Antibody Fv variants against a Roadblock/LAMTOR2 domain protein

The target is a Roadblock/LAMTOR2 domain-containing protein, or possibly one domain of it, and the binder is a 225-residue antibody Fv. Every structure and binding outcome here comes from computation, and none from experiment.

Target sequence: MAQVTSIANEEIETLLSRLQTKQTVQSVLVLERQTGSIIRSSGSIASRSNEDLVTEYAGMVWNFLKSAEDLVNGMNEDDALKLLRVRTKMHELCIVPDPKFLLIVIHDTPQA

Starting Fv: VH: QITLKESGPTLVKPTQTLTLTCTFSGFSSSYILVKLSWIRQPPGKALEWLASIGYKNRQGYNPSLKSRLTVTKDTSKNQVVLTMTNMDPVDTATYYCARQLENAFDYWGQGTLVTVSS VL: DIQMTQSPSSLSTSVGDRVTITCRASQDISIELAWYQQKPGKAPKLLIYDATKLQSGVASRFSGSGSGTDFTFTISSLQPEDVATYFCQQSDLWPLTFGQGTKLEIK

In silico complex, binder last:
């Protein structure tokens, strides 16, 4: 149990380190896939003054992801959602589901 | 465009309660990343954060002043109200309303000077 | 509470000079630092957020660097309109706290 958790932590830390080198990445959030619990957070969303914000945000993404997965599976039972992108006026969310965790990247809205 | 404007009394007597209203436009106070904050600046001195109110009316207060402060939000009126009890001459300052987007104050009202004297 | 200490408290220099102002936090605040400009009788204006990111509409001669406890604000080539007080603000922990400010003047 501790060894498996340590390996997962190293994979997550490597991913966060690579993402943080990108100039356009504002925040990264990693959720445990089955429970939706926050495993890691980085960037401005990780500040200690944002604890209530990060929890609300994670919950909103979790609920939205469920609906998107239902759409994909409902169209073809053998298909799976691999990427969900939500572009807003202020930023873009890139949501990548994985069997172990859920990756949420908040970054600058790409130019067209 | 985004605007914020402070309104309320400019002169208050010691021990009275100050009530300031911030009226804002151009953005929603219901956004998860947005907070409205009150910040004051005594003449010639540093800025001091007083209180913030954000998503679902979650509040933050400066601990040194918490017993004297109340912040409320009326989303339908685009207003945030600060109440500060037991005013003292040392509370003389310019009071600002500011929008906090994530972790920085990107828009500020012009401020209102509140003088506390007999 | 996290104390923010700026240096110097005042600075007088010439148009075209490079200006450097430092801000030290009493504890690690990661990158949660903003820089503001305030002219007399006016509200503060946000210049830099998250230690290094330039706010939209702000001139590129302004920049910020640092992480942890030591932060630096730079004006690459001072212009006459840059006469103001500059201050830092940490956003990592409540209460949010500001530096005491650096008054910048032109000789």
């Amino acid at each position: 149990m501790a060894q498996v958790t340590s390996i997962a932590n190293e994979e997550i830390e490597t991913l966060l380190s690579r993402l943080q080198t990108k100039q356009t990445v504002q925040s990264v959030l990693v959720l445990e896939r089955q429970t939706g619990s926050i495993i890691r957070s980085s960037g401005s969303i990780a500040s200690r003054s944002n604890e209530d914000l990060v929890t609300e945000y994670a919950g909103m993404v979790w609920n939205f992801l469920k609906s998107a997965e239902d759409l994909v599976n409902g169209m073809n039972e053998d298909d799976a959602l691999k990427l969900l992108r939500v572009r807003t006026k202020m930023h873009e969310l890139c949501i990548v589901p994985d069997p172990k965790f859920l990756l949420i990247v908040i970054h600058d809205t790409p130019q067209a | 465009q985004i605007t914020l404007k402070e309104s309320g009394p400019t002169l208050v007597k010691p021990t009275q309660t100050l009530t300031l209203t911030c009226t804002f436009s151009g953005f929603s106070s219901s956004y998860i990343l947005v907070k409205l904050s009150w910040i004051r600046q005594p003449p010639g001195k540093a800025l001091e954060w007083l209180a913030s109110i954000g998503y679902k009316n979650r509040q933050g207060y400066n601990p040194s002043l918490k017993s004297r402060l109340t912040v409320t939000k009326d989303t339908s009126k685009n207003q945030v109200v600060l109440t500060m009890t037991n005013m003292d001459p040392v509370d003389t300052a310019t009071y600002y309303c500011a929008r906090q987007l994530e972790n920085a104050f990107d828009y500020w009202g012009q401020g209102t000077l509140v003088t506390v004297s007999s | 509470d996290i104390q923010m200490t700026q240096s110097p408290s005042s600075l007088s220099t010439s148009v075209g000079d490079r200006v450097t102002i430092t801000c030290r936090a009493s504890q690690d605040i990661s990158i949660e630092l903003a820089w503001y400009q305030q002219k007399p009788g006016k509200a503060p204006k946000l210049l830099i957020y998250d230690a290094t990111k330039l706010q939209s509409g702000v001139a590129s001669r302004f920049s910020g660097s640092g992480s942890g406890t030591d932060f630096t604000f730079t004006i690459s080539s001072l212009q006459p309109e840059d006469v103001a007080t500059y201050f830092c603000q940490q956003s990592d922990l409540w209460p949010l706290t500001f530096g005491q400010g650096t008054k910048l003047e032109i000789k």

The site centres on a polar target loop, Gly43 to Asn50, and the following helix, which presents Leu53, Val54, Glu56, Tyr57 and Met60. Target Met90 and His91 sit in a separate loop. In the starting design, the first lead, VH covers the helix and reaches into the polar loop, while VL meets target Ser47, Arg48 and Ser49. Numbering is sequential along each chain and follows no antibody scheme.

Round 1. VH R58G + VL L93K is expected to hurt, so the lead is unchanged. In CDR-H2, Arg58 lies against target Asp52 and forms a salt bridge with target Glu56, while Leu93 in CDR-L3 rests on target Arg48. The variant has no reliable modelled pose. Glycine cannot make the salt bridge, and lysine would bring a positive charge near an arginine, so either mutation could be responsible.

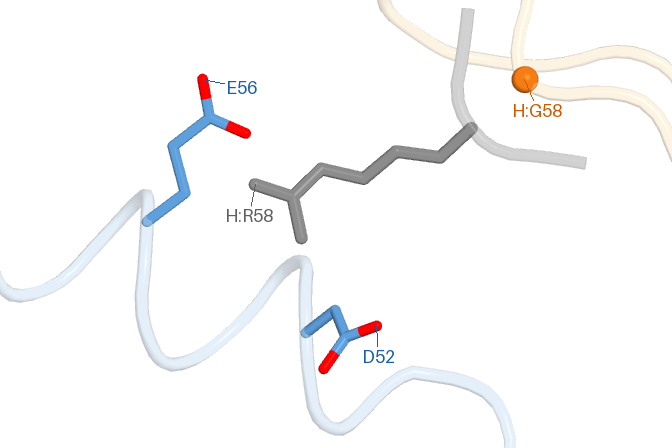
VH R58G near target Asp52 and Glu56, with the old side chain in gray, the new residue in orange and target residues in blue. Throughout, dashed lines are the polar contacts of just the one model drawn; only those that persist from model to model count as bonds in the text.

Round 2. On its own, VL D92F is expected to hurt and is dropped. Asp92 in CDR-L3 forms a salt bridge with target Arg48 and hydrogen bonds to the backbone of target Arg48 and Ser49. With phenylalanine, the Fv cannot be placed with confidence. The ring has no charge to pair with arginine, and its bulk may also disturb the close approach of the two backbones.

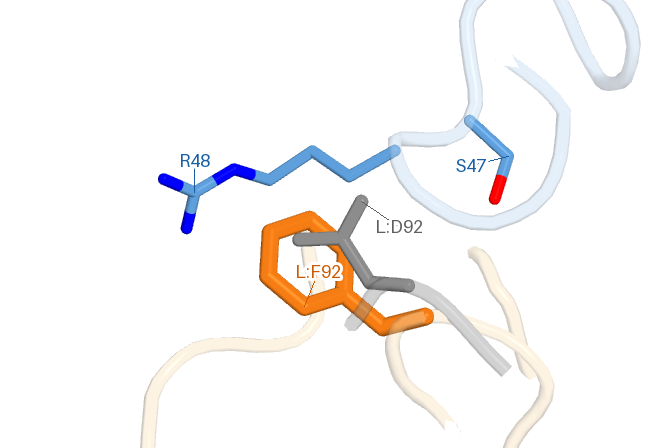
VL D92F beside target Ser47 and Arg48.

Round 3. The pair VH L33F + VL D92S is expected to hurt, and neither mutation is kept. Leu33 in CDR-H1 touches target Leu53 in the lead, but the variant's pose is too uncertain to show new contacts. Serine, like phenylalanine, removes the charge that VL Asp92 offers target Arg48. That shared loss is a plausible cause, although this round cannot separate the two mutations.

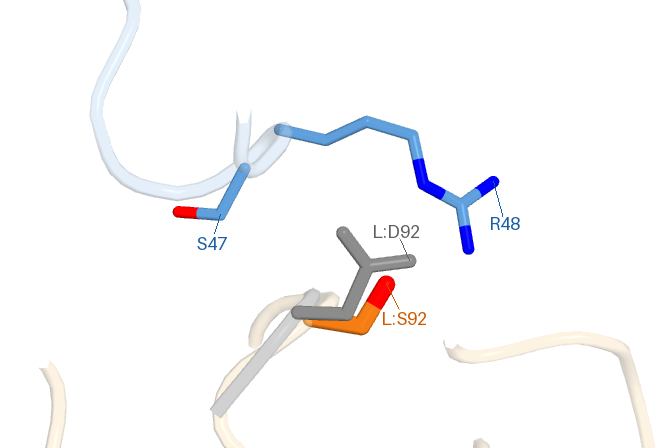
VL D92S near target Ser47 and Arg48, with the variant laid onto the earlier design's pose.

Round 4. Combining VH I32Y + VL S91Q is expected to hurt, and the lead stands. Ile32 in CDR-H1 nestles among Leu53, Glu56, Tyr57 and Met60 of the target helix, and the backbone of Ser91 in CDR-L3 hydrogen bonds to target Ser49. No dependable pose emerges. Both replacements are larger and could crowd positions already close to the target.

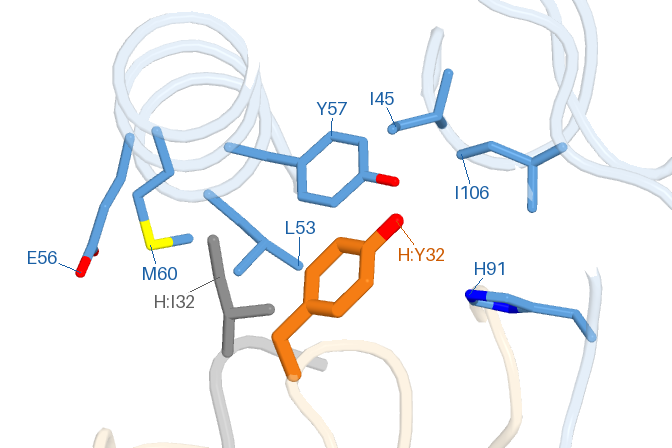
VH I32Y among target residues including Leu53, Glu56, Tyr57 and Met60.

Round 5. VL L93N + W94Y is expected to hurt and is set aside. These CDR-L3 neighbours lie against target Arg48 and Ser49 respectively, and the variant's placement is unresolved. Asparagine offers less nonpolar surface for the arginine's carbon chain, while tyrosine reshapes the aromatic cover over the serine. Either could matter.

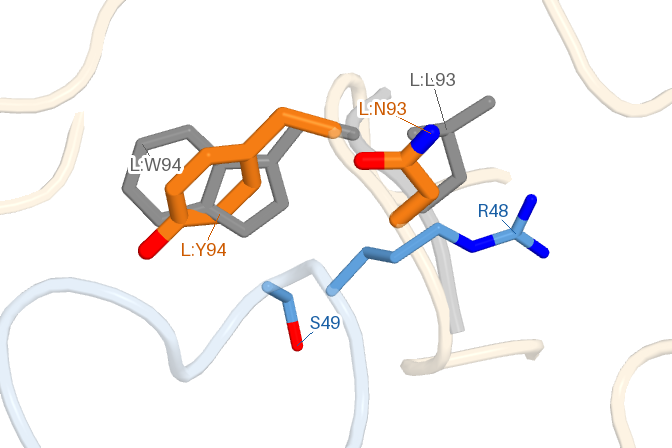
VL L93N + W94Y with target Arg48 and Ser49.

Round 6. The mutations VH K56R + VL L93D are expected to hurt and are not carried forward. In the lead, Lys56 in CDR-H2 forms a salt bridge with target Glu56, and VL Leu93 contacts target Arg48. The new charges look sensible, since arginine stays positive and aspartate could pair with that target arginine. Yet no trustworthy pose results, which suggests that matching charges is not enough at one or both positions.

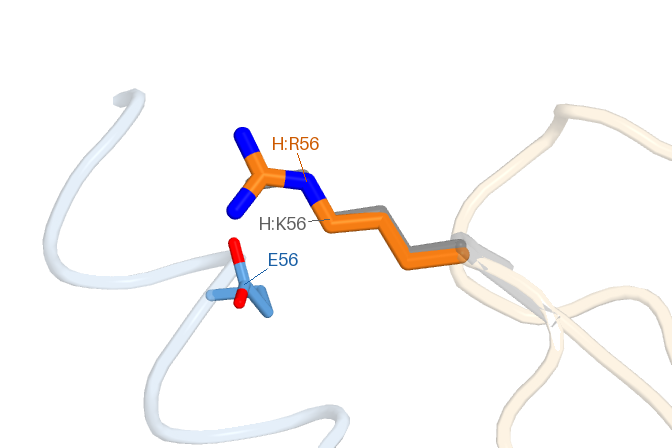
VH K56R near target Glu56, with the variant superimposed on the earlier design's pose.

Round 7. VL L93Y is expected to hurt, leaving the starting design as the current lead. The mutation replaces the leucine resting on target Arg48, and this alone makes the pose uncertain. Lysine, asparagine and aspartate here also appeared in poorer variants, though with other mutations. A medium-sized aliphatic side chain may simply fit best against the arginine.

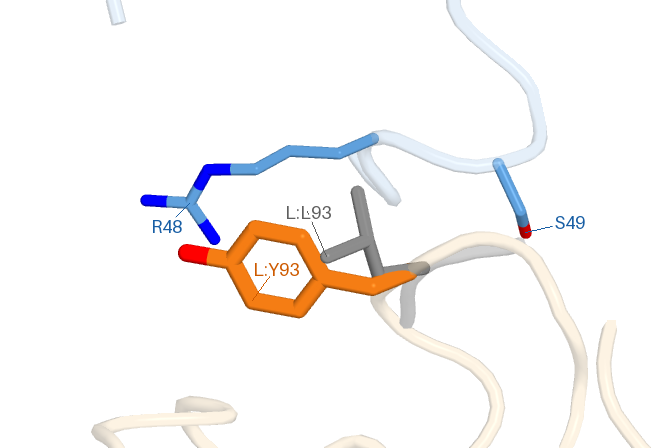
VL L93Y next to target Arg48 and Ser49.

Round 8. VL S30D + W94F is expected to make little difference and is not adopted. Position 30 in CDR-L1 has no consistent target contact as either serine or aspartate. VL Phe94 lies against target Ser49 as tryptophan does, so a smaller aromatic ring seems sufficient. This points tentatively to L93N as the problem in round 5, though tyrosine's hydroxyl could have its own cost.

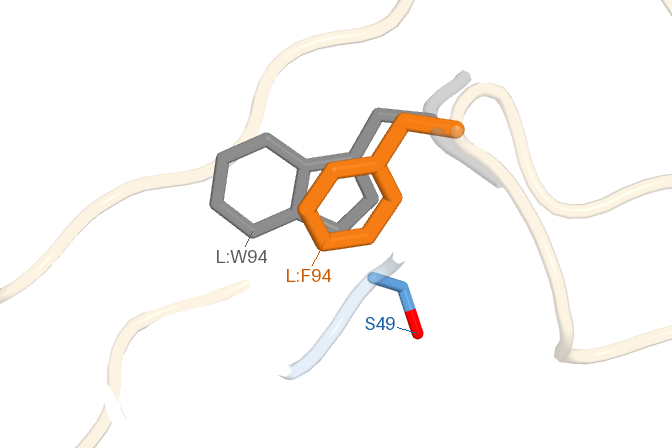
VL W94F beside target Ser49.

Round 9. With VL D28E, predicted binding is about the same, and the lead is retained. Either acid at this CDR-L1 position only grazes target Arg48. A hydrogen bond from neighbouring VL Gln27 to that arginine disappears without evident cost, suggesting that this edge of the interface contributes little.

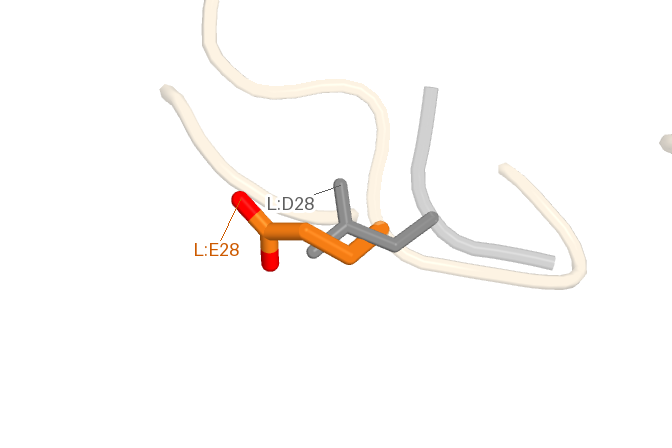
VL D28E, with no target residue close enough to be drawn.

Round 10. VL E32A + D50Q is expected to help, and the variant becomes the current lead. Glu32 in CDR-L1 lies against target Ser47, which alanine hardly reaches. In CDR-L2, Asp50 only brushes target Ser44, whereas Gln50 hydrogen bonds to target Gln20 and the backbone of target Gln26. Elsewhere, VH Tyr31 gains packing and a hydrogen bond with target His91. Glutamine's longer reach and ability to donate hydrogen bonds may explain the gain, as may the removal of acidic groups near uncharged target residues. Neither mutation can take sole credit.

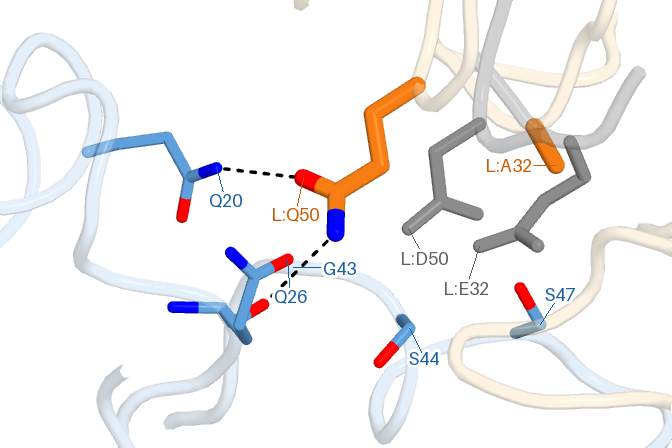
VL E32A + D50Q with target Gln20, Gln26, Gly43, Ser44 and Ser47.

Round 11. The single mutation VH K56V is expected to hurt, so lysine stays. Lysine lies along target Glu56 and forms a salt bridge with it, while the short, neutral valine keeps only a marginal contact. VH Tyr55 also shifts from target Glu56 to Met60, and VH Val34 meets target Met90. These new nonpolar contacts apparently do not repay what is lost at the glutamate.

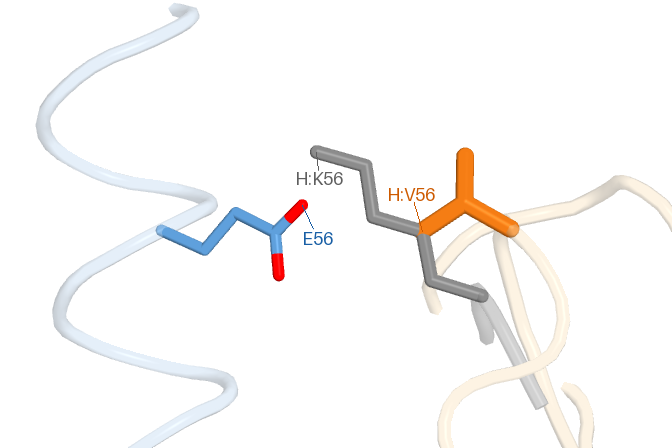
VH K56V near target Glu56.

Round 12. Together, VH Y31F + VL Q50D are expected to hurt, and the round 10 lead remains. Phenylalanine lacks the hydroxyl with which Tyr31 in CDR-H1 can bond to target His91. Restoring aspartate removes the glutamine that reaches target Gln20 and Gln26. The resulting pose is too doubtful to show which loss matters. The starting design has a defined pose with VL Asp50, so that residue's effect may depend on its surroundings.

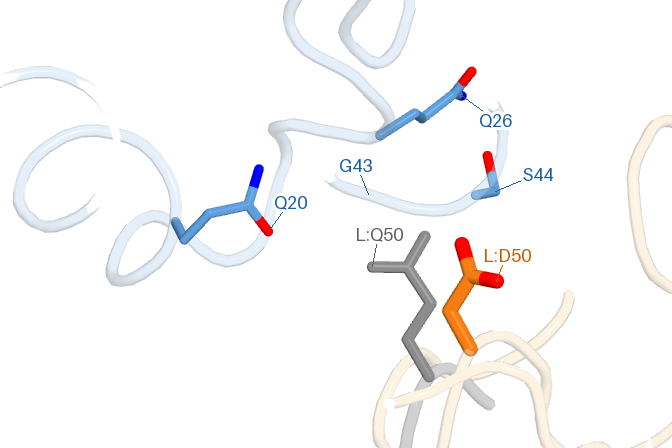
VL Q50D with target Gln20, Gln26, Gly43 and Ser44.

Round 13. VL A32Y + Y49Q is expected to help, and both mutations enter the lead. Where VL Ala32 scarcely meets the target loop, tyrosine lies across target Ala46 and Ser47 and hydrogen bonds to the backbone of target Gly43 and Ser47. Framework VL Tyr49 gives up its packing and hydrogen bond with target Gln26, and Gln49 makes no lasting contact. Hydrogen bonds are also lost from VL Gln50 to target Gln26, and from VH Asn103 to target Ser47 and Asn50. Tyr32 is the likelier source of the gain, since small loop residues leave backbone accessible to its ring and hydroxyl, but it is not tested alone.

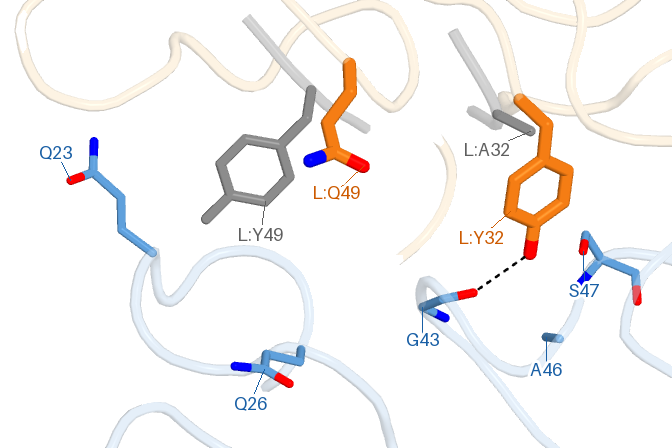
VL A32Y + Y49Q with target Gln23, Gln26, Gly43, Ala46 and Ser47.

Round 14. For VH Y31F + E102T the expected effect is roughly neutral, and the lead does not change. VH Phe31 loses the contacts with target His91 and only skims target Met90. In CDR-H3, Thr102 trades glutamate's packing against target Ser44 for glancing contacts. VH Asn103 regains its hydrogen bond to target Asn50, while VL Asp92 loses packing against target Arg48. Unless the mutations offset each other, the bond to His91 looks dispensable. That casts suspicion on VL Q50D in round 12, although the background differs.

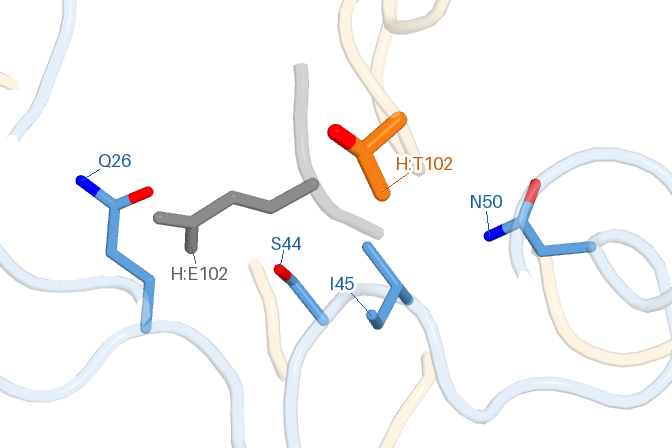
VH E102T with target Gln26, Ser44, Ile45 and Asn50.

Round 15. VH L33F is expected to help greatly and is carried forward. In the current lead, leucine makes only faint contact with target Ser44, Ile45 and Leu53. Phenylalanine settles against target Ile45, Asn50, Leu53, Val54 and Tyr57, probably filling a largely hydrophobic hollow between loop and helix. VH Tyr55 gains contact with target Leu53, and VH Glu102 meets target Ile45 and bonds through its backbone to target Asn50. VH Asn103 loses packing against target Ser44, and VL Tyr32 loses its bond to target Ser47. The same mutation accompanied VL D92S in round 3, so the lost aspartate is the likelier culprit there, though the lead has since changed.

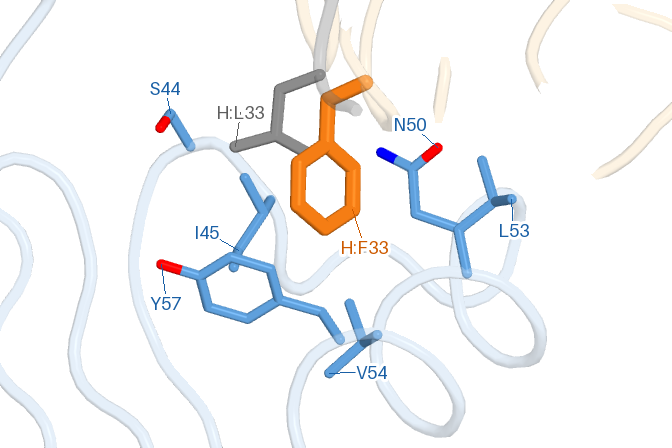
VH L33F among target Ser44, Ile45, Asn50, Leu53, Val54 and Tyr57.

The best design overall is the round 15 variant, VH L33F + VL E32Y + Y49Q + D50Q relative to the start. It has a confidently modelled interface and is predicted to bind far better than the starting Fv.

Final Fv: VH: QITLKESGPTLVKPTQTLTLTCTFSGFSSSYIFVKLSWIRQPPGKALEWLASIGYKNRQGYNPSLKSRLTVTKDTSKNQVVLTMTNMDPVDTATYYCARQLENAFDYWGQGTLVTVSS VL: DIQMTQSPSSLSTSVGDRVTITCRASQDISIYLAWYQQKPGKAPKLLIQQATKLQSGVASRFSGSGSGTDFTFTISSLQPEDVATYFCQQSDLWPLTFGQGTKLEIK

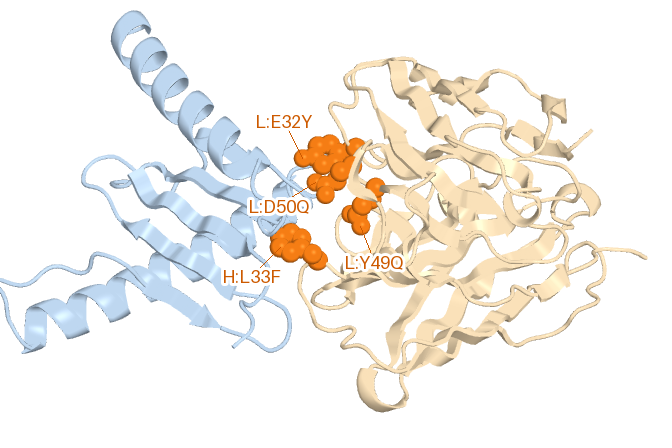
The whole final complex, with the target in pale blue, the binder in pale orange and side chains that differ from the start as orange spheres.

On the helix side, the predictions favor phenylalanine at VH 33, reaching target Ile45, Leu53, Val54 and Tyr57, with the aliphatic VH Ile32 beside it. Target Glu56 is best met by positive charge. The evidence is direct for VH Lys56 and only suggestive for VH Arg58.

Along the polar loop, they favor aspartate at VL 92 and leucine at VL 93 against target Arg48, with tryptophan or phenylalanine at VL 94 over target Ser49. Tyrosine at VL 32 and glutamine at VL 50 supply neutral hydrogen bonding groups, which in the final model reach the backbone of target Gly43 and Ser44 respectively. Each, however, arrived with a partner mutation.

The predictions argue against removing the charge at VL 92 or VH 56 and against replacing VL Leu93 with a polar, charged or bulkier residue. They also disfavor enlarging VH Ile32 and VL Ser91 together. The acidic substitutions tried at the peripheral VL positions 28 and 30 show no expected benefit.